The target was Netrin-G2-like, from Boreoeutheria, possibly a single domain of the protein.

Target sequence: MPIEEFQDCECYGHSNRCSYIDFLNVVTCVSCKHNTRGQHCQHCRLGYYRNGSAELDDENVCIECNCNQIGSVHDRCNETGFCECREGAAGPKCDDCLPTHYWRQGCYRE

Starting nanobody, numbered sequentially along the chain: QVQLVESGGGLVQAGGSLRLSCAASGSTFVLDFMGWYRQAPGKQRELVAAIADDGKINYADSVKGRFTLSRDNAKNTVYLQMNSLKPEDTAVYYCNVFEDGSYWGQGTQVTVSS

This is the structural model for those sequences.
């Protein structure tokens, strides 16, 4: 039987490789591209969030959070791309300061 | 490169409890598939419990109702709460994760005395 009679693994165009996971008895995508992860490359990797304007098979499906390394608590953002800011930091990427603070390798009160 | 650190094994009386932990480090992304296997002397390694990327959990029939698997995604850590332990639960317990291939811990000994 030619191999093309078997259904290919479904990875939304983010991988053409899959592997069997014995302990779950499932087939999973491996080497997911475009900053995707998961059984079908359907999730974004940590530090990325879903591009709401992209179809799941779009190579731009995951957008980097780009959290400011100094102003943010960590490099992860919510599903709309907003980072969690440290005290005094502001803005979606925590690269700005609240009005009562100024930027000097972080936000400090005036 | 994923590194696995197992803990929580030991000696316990039948009917007792233990909590195993497996922390995964060295990866910058959430590990989607994590679980526990065990191997008793002279026996084949067998699945105990595993969790998938959607949070679905599979248990071996021999441990259902006694063991509970849980995961802390923020720490990339999987836990196995083992209650009502029996002598037949005696084995080396191995943490297993999948990230473009399987990674195994070194194992932690669980011994249940009668």
């Amino acid at each position: 039987m030619p191999i093309e009679e078997f259904q290919d693994c479904e990875c939304y165009g983010h991988s053409n490789r899959c592997s069997y996971i014995d302990f779950l008895n499932v087939v999973t995508c491996v080497s997911c591209k475009h900053n995707t992860r998961g059984q079908h490359c359907q999730h974004c990797r940590l530090g990325y969030y879903r591009n709401g304007s992209a179809e799941l098979d779009d190579e731009n499906v995951c957008i980097e959070c780009n959290c400011n390394q100094i102003g943010s608590v960590h490099d992860r953002c919510n599903e709309t791309g907003f980072c969690e800011c440290r005290e005094g930091a502001a803005g979606p990427k925590c690269d700005d300061c609240l009005p009562t603070h100024y930027w000097r390798q972080g936000c400090y009160r005036e | 490169q994923v590194q696995l650190v197992e803990s929580g094994g030991g000696l316990v009386q039948a009917g007792g409890s233990l909590r195993l932990s497996c922390a995964a480090s060295g990866s910058t992304f959430v590990l989607d598939f994590m679980g526990w296997y065990r191997q008793a002397p002279g026996k084949q390694r067998e699945l105990v419990a595993a969790i998938a990327d959607d949070g679905k959990i599979n248990y071996a029939d021999s441990v259902k109702g006694r063991f509970t698997l849980s995961r802390d995604n923020a720490k990339n850590t999987v836990y196995l709460q083992m209650n009502s332990l029996k002598p037949e639960d005696t084995a080396v317990y191995y943490c297993n994760v999948f990230e473009d291939g399987s990674y195994w811990g070194q194992g932690t000994q669980v011994t249940v005395s009668s």

All structures and binding outcomes described here came from a structure prediction model, and none was measured experimentally.

The first mutant, A50Q+I57T+D100G, was less likely to bind than the starting design, by the model. In CDR2, A50 had rested against target F23 and L24, while I57 made no lasting contact. In CDR3, D100 had lain against target V30 and hydrogen-bonded to S31, which glycine has no side chain to do. The mutant could not be placed reliably on the target, so the start remained the running best.

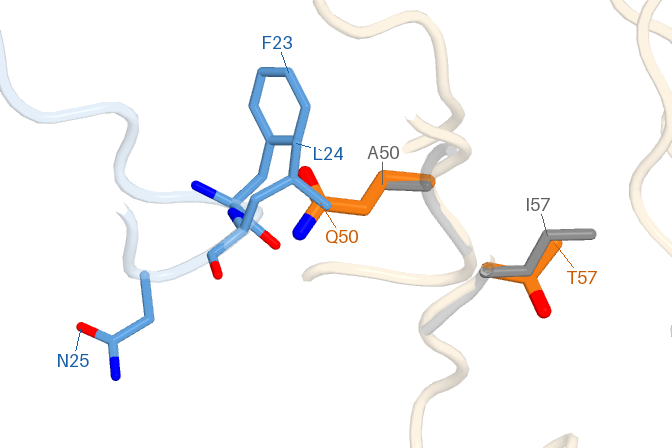
A50Q and I57T near target F23, L24 and N25, with old side chains in gray, new ones in orange and target residues in blue. The close-ups each come from a single predicted structure, whose polar contacts are dashed; the description keeps to bonds found in a majority of the models.

F33G+F98S+D100H was predicted to destabilize the complex severely. F33 in CDR1 had covered target I21, F23, L24, T28 and Q39, and F98 in CDR3 had covered target I21, T28 and V30. Removing both rings probably stripped much of the cover from this largely nonpolar surface, while histidine replaced the aspartate that bonded to S31. No dependable binding mode emerged.

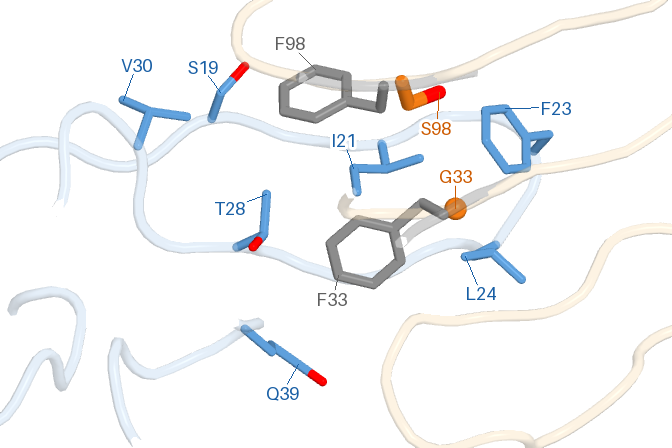
F98S and F33G, overlaid on the earlier pose, with target I21, F23, L24, T28 and V30.

F33S+N58E+F98G also lowered the modelled likelihood of binding, and its position on the target was uncertain. The same two rings gave way to small residues, this time with D100 intact, and a charge was added at CDR2 position 58, which had only grazed target L24. Lost nonpolar packing was again a plausible cause.

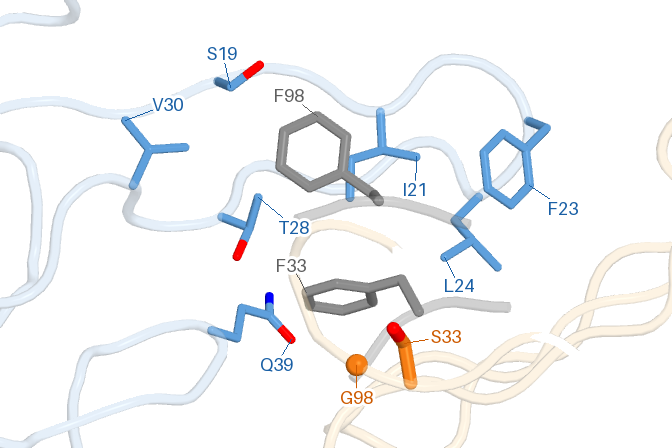
F33S and F98G beside target I21, F23, L24, T28 and V30.

The model judged D32S+F33M+M34I, all in CDR1, less likely to bind. D32 had formed a salt bridge with target R37 and a hydrogen bond to the G38 backbone, and serine could not supply the charge. Methionine kept position 33 nonpolar but exchanged a rigid ring for a flexible chain, while M34 had only brushed target F23. Without a reliable pose, these effects could not be separated.

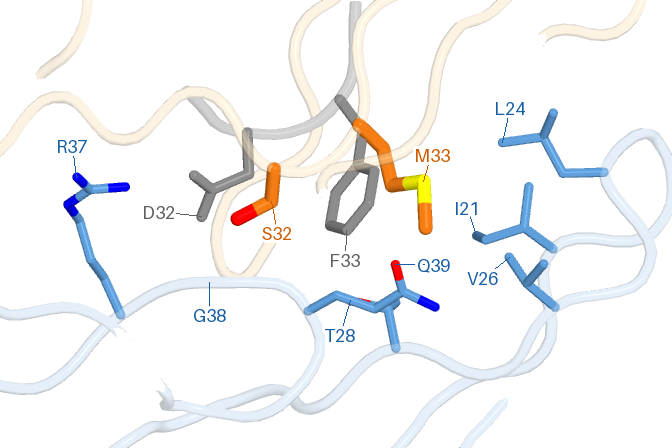
F33M and D32S with target I21, T28, R37, G38 and Q39.

D53E+I57T+E99D was predicted to stabilize the complex and became the running best. In CDR2, E53 kept the aspartate's contacts with target G38, the Q39 backbone and Q42, and added a hydrogen bond to H43, presumably through its longer reach. In CDR3, E99 had made no stable contact, whereas the shorter D99 lay against target V30 and bonded to the S31 backbone. T57 only skimmed target L24.

The nanobody also shifted, so that its K56 and N58 bonded to the backbones of target L24 and F23, respectively. Binder F33 traded target L24 for V26, while binder F29 and Y37 lost their packing against R45 and F23. The gain belonged to the three mutations together.

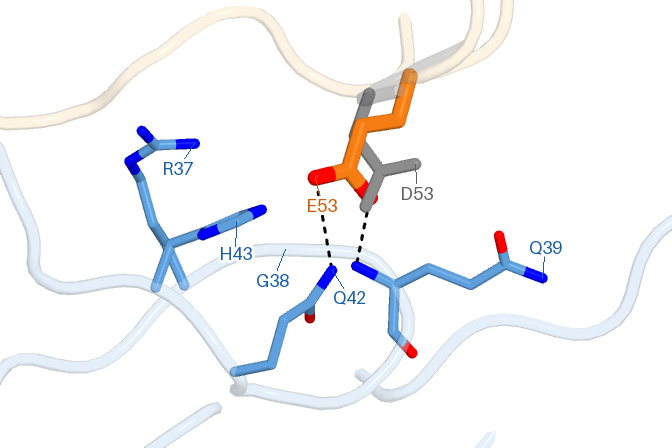
D53E among target G38, Q39, Q42 and H43.

With E53H+N58L+Y59D, binding became far less likely by the model, which found no convincing placement. Histidine replaced the carboxylate that had bonded to target Q39, Q42 and H43, and leucine could not reproduce a side-chain hydrogen bond from position 58 to the F23 backbone. Y59 had been only marginally in touch with F23. Disruption of two polar anchors in CDR2 was a reasonable explanation.

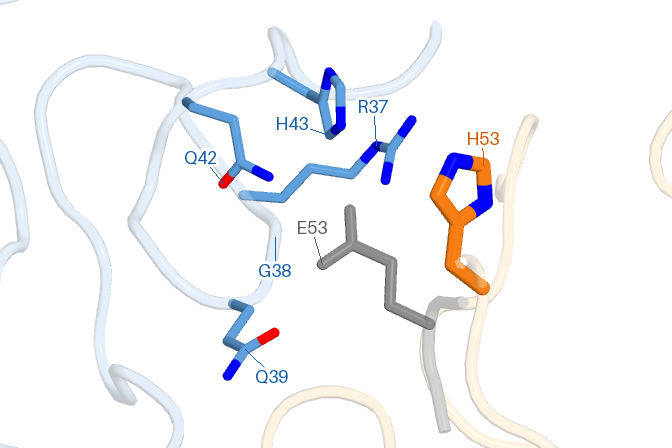
E53H facing target Q39, Q42 and H43.

V30I+F33I+A50Q left the predicted stability about unchanged and was not carried forward. In a shifted pose, binder I30 gave up the valine's packing on target R37 and L46 for a backbone hydrogen bond to R37 and contact with H43. I33 retained target T28 and Q39 but not I21 or V26, and Q50 lay against F23 and L24 as alanine had. Binder F29 gained R37 and D32 gained H43, but D32 lost its bond to G38, and E53 lost G38 and the Q39 backbone. Gains and losses appeared to cancel.

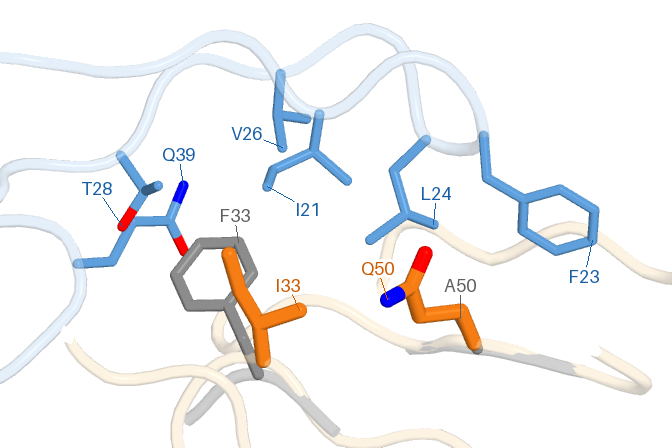
F33I and A50Q, with the old binder overlaid on the new pose, near target I21, F23, L24, T28 and Q39.

A large predicted destabilization followed D32N+A50S+D100E, and the pose was left unresolved. Asparagine removed the charge that paired with target R37, and serine put a hydroxyl against the nonpolar F23 and L24. D100, which in the running best formed a salt bridge with target R17 and a hydrogen bond to S31, kept its charge but grew longer. Any of these conservative-looking mutations could have contributed.

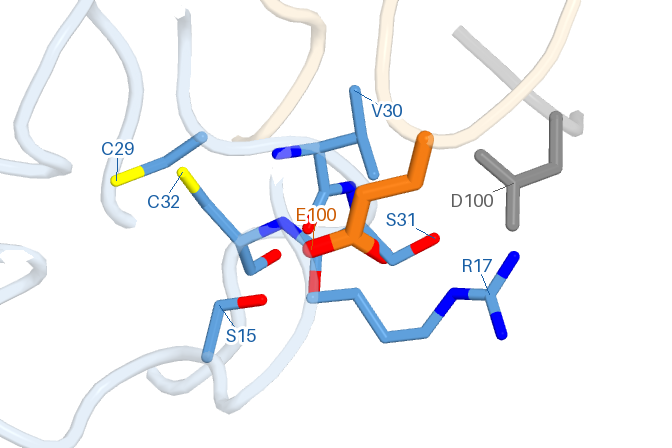
D100E, overlaid on the earlier pose, with target R17, V30 and S31.

V30Q+A50I+Y59F was much less likely to bind, according to the model, and had no trustworthy pose. Binder V30, which had packed against target R37 and L46, became polar, and Y59 lost its hydroxyl at the fringe of the interface. Isoleucine might seem suited to target F23 and L24, but its branch close to the backbone may have fitted poorly at position 50, where unbranched glutamine had been accommodated.

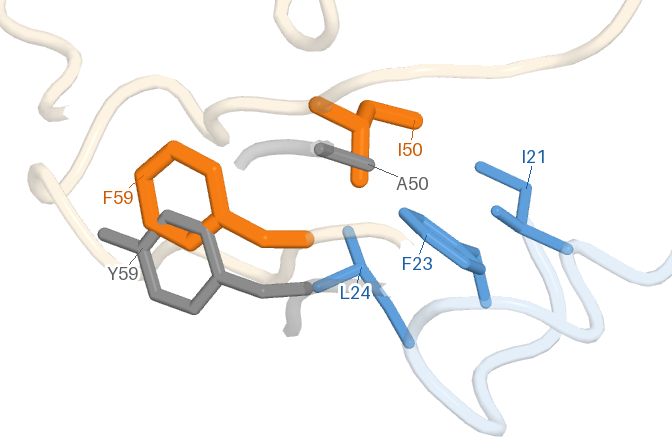
A50I and Y59F near target I21, F23 and L24.

T28I+N58R+D99E was predicted to destabilize the complex strongly. Locally, some contacts grew: I28 in CDR1 packed against target L46, which threonine had only grazed, and R58 kept the asparagine's contacts with F23 while adding L24 and the D22 backbone. Binder F98 also gained target V30. However, E99 lost the aspartate's hold on target V30 and S31, and three other polar links disappeared: binder D32 to G38, K56 to L24 and D100 to R17. These losses may have outweighed the added packing.

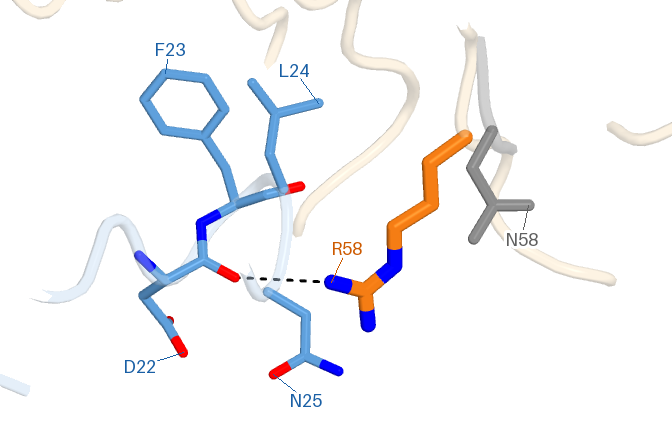
N58R, with the old binder overlaid on the new pose, beside target D22, F23 and L24.

E53D+T57L+D99E reduced the modelled chance of binding. D53 still bonded to target Q39 and Q42 but only packed against H43, and neither L57 nor E99 held a lasting contact. As the pose moved, binder F98 gained target S19 and T28 and F33 traded V26 for L24, while K56 lost its bond to L24 and N58 its packing on F23. Reverting both acidic residues thus undid several earlier gains, suggesting that their lengths mattered.

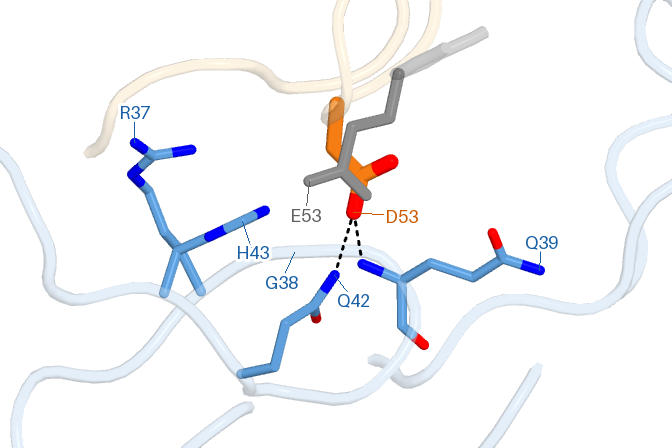
E53D with target G38, Q39, Q42 and H43.

The complex was also predicted to be destabilized by T28V+Y59L+D99R. Binder positions 28 and 59 had little contact before or after. R99 reversed the charge and lay against target I21, abandoning target V30 and the S31 backbone, whose amide would suit an acceptor such as aspartate. The nanobody shifted, gaining packing on target L24 and V26 but losing contacts with G38 and L46.

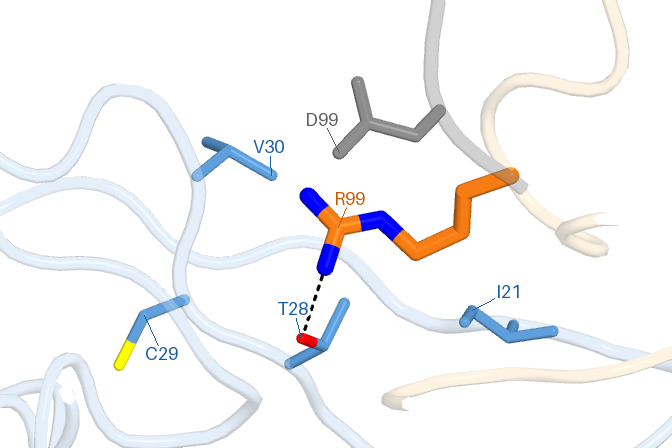
D99R, with the old binder overlaid on the new pose, near target I21, T28 and V30.

By the model, T57I+N58H+F98D was far less likely to bind, and no reliable pose was obtained. Aspartate put a charge where F98 had packed against target I21, which would be costly if buried. Histidine replaced the asparagine bonded to the F23 backbone, while position 57, which had only skimmed L24, returned to its original residue.

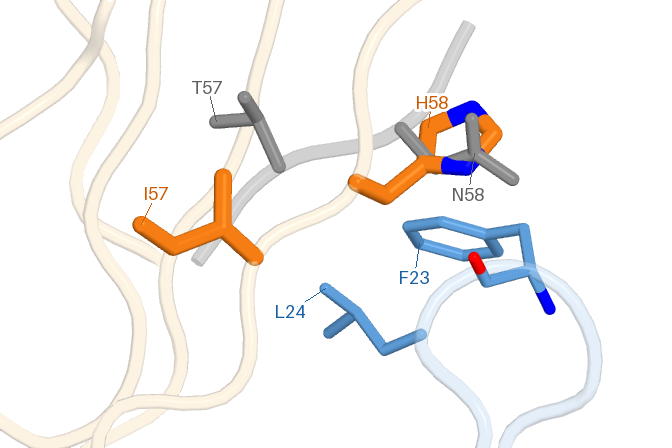
N58H and T57I beside target F23 and L24.

D32T+A50Q+D54S was more likely to bind, by the model, and became the running best. T32 gave up the salt bridge with target R37 and the bond to G38, packing against Q39 instead. Q50 kept contact with F23 and L24, and CDR2 position 54 stayed clear of the target. In the shifted pose, the backbone of binder Q1 bonded to target R76 and F29 packed against L46. Binder V30 exchanged its packing for a backbone hydrogen bond to R37, and E53 lost contact with G38.

The salt bridge from position 32 was therefore dispensable in this setting. Since A50Q had also appeared in a poorer mutant and a neutral one, the gain probably depended on the combination.

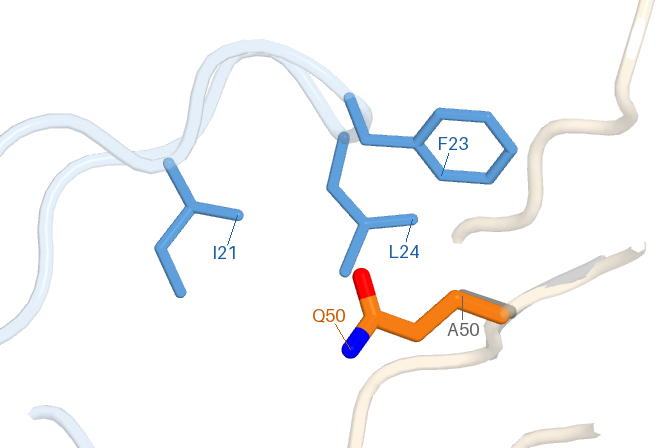
A50Q, with the old binder overlaid on the new pose, near target I21, F23 and L24.

V30I+F33I+M34V was predicted to stabilize the complex further and replaced the running best. Binder I30 kept the backbone bond to target R37 and added packing on H43. I33 retained target I21, T28 and Q39 while releasing L24 and V26, and position 34 had no lasting contact in either design. Binder F29 gained R37 and E53 gained backbone hydrogen bonds with Q39, although packing from T32 to Q39 and from E53 to H43 was lost, as was a salt bridge between D100 and target R45.

The smaller residue at 33 may have let the neighbouring loops settle differently. Both isoleucines had been part of the neutral mutant, so any benefit from them appeared to depend on the residues at 32, 34 or 54.

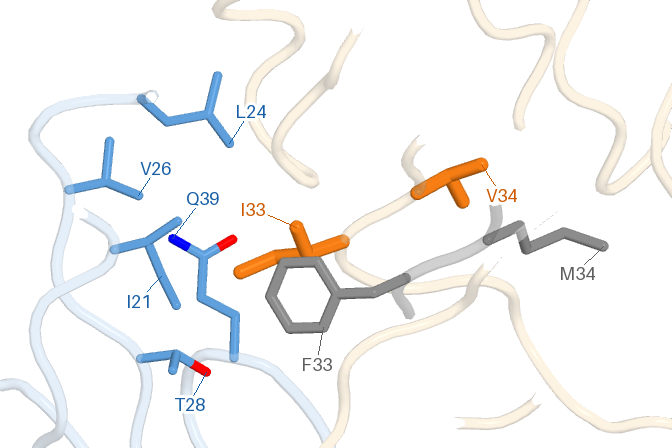
F33I and M34V with target I21, L24, V26, T28 and Q39.

I33V+E53D+Y59H lowered the predicted likelihood of binding. V33 still touched target I21 and Q39 but no longer reached T28. D53 kept Q42 and part of the network with Q39, but lost the hydrogen bonds to H43 and the Q39 backbone. H59, like tyrosine, only brushed F23. The two shortened side chains each lacked a single carbon, apparently enough to loosen the fit.

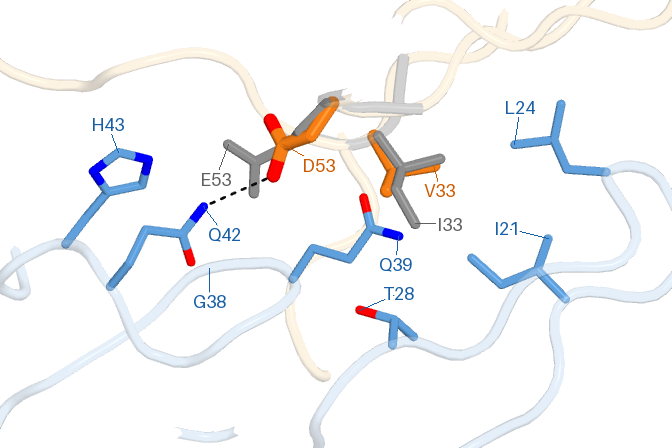
E53D and I33V among target I21, T28, Q39, Q42 and H43.

I33M+N58I+Y59L was predicted to destabilize the complex greatly, and the model could not position it with confidence. Flexible methionine replaced the compact isoleucine against target I21, T28 and Q39, and position 58 lost the amide suited to bonding with the F23 backbone. Position 59 had offered little direct contact to lose. These substitutions kept or increased nonpolar character, which evidently was not sufficient.

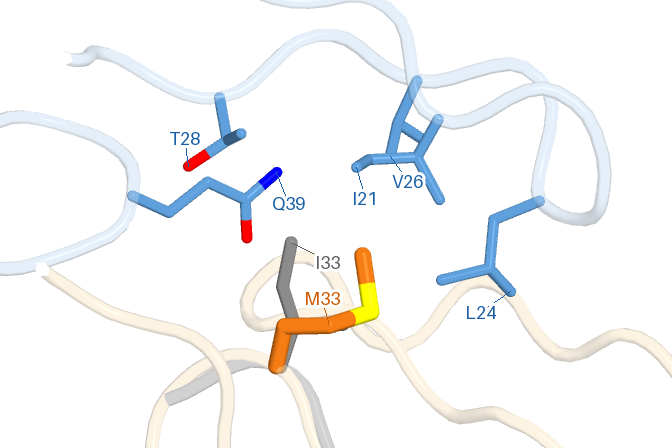
I33M, overlaid on the earlier pose, with target I21, T28 and Q39.

The best design overall carried V30I+D32T+F33I+M34V+A50Q+D53E+D54S+I57T+E99D. By the model it was far more likely to bind than the start, although its interface was predicted with only moderate confidence.

Final sequence: QVQLVESGGGLVQAGGSLRLSCAASGSTFILTIVGWYRQAPGKQRELVAQIAESGKTNYADSVKGRFTLSRDNAKNTVYLQMNSLKPEDTAVYYCNVFDDGSYWGQGTQVTVSS

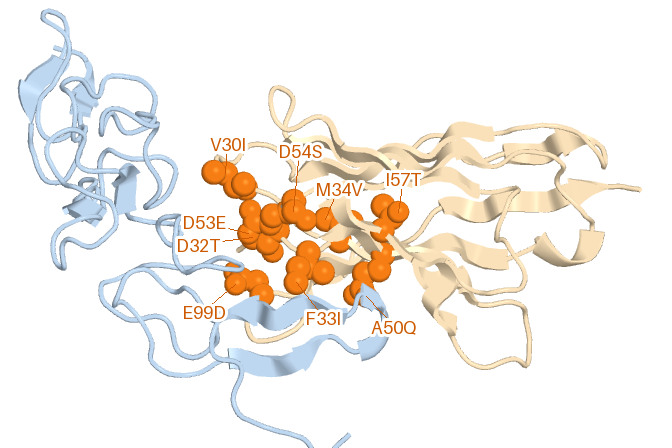
The final complex, with the target in pale blue, the binder in pale orange and side chains that differ from the start as orange spheres.

The predictions favored a binder that covered the target's nonpolar patch and made hydrogen bonds around it, although no mutation was tested alone. Isoleucine at binder position 33 and phenylalanine at 98 covered target I21 and T28, while framework L47 and Q50 lay against F23, with Q50 also reaching L24. N58 and K56 bonded to the target backbone from F23 to N25. Position 53 favored glutamate, long enough to engage target Q39, Q42 and H43. Position 99 favored aspartate, which in the final design paired with target R37 and bonded to the G38 backbone, while D100 held target V30 and S31. Nonpolar F29 and I30 in CDR1 completed the interface against target R37, H43 and L46.

The predictions argued against tiny or polar residues at binder positions 33 and 98, methionine at 33, serine or isoleucine at 50, shortening E53 and lengthening D99. Every mutant that replaced N58, Y59 or D100 also fared worse, though the slight contact made by Y59 did not explain this for that position. Precise side-chain length and retained hydrogen bonds to the target backbone appeared to count for more than added nonpolar bulk.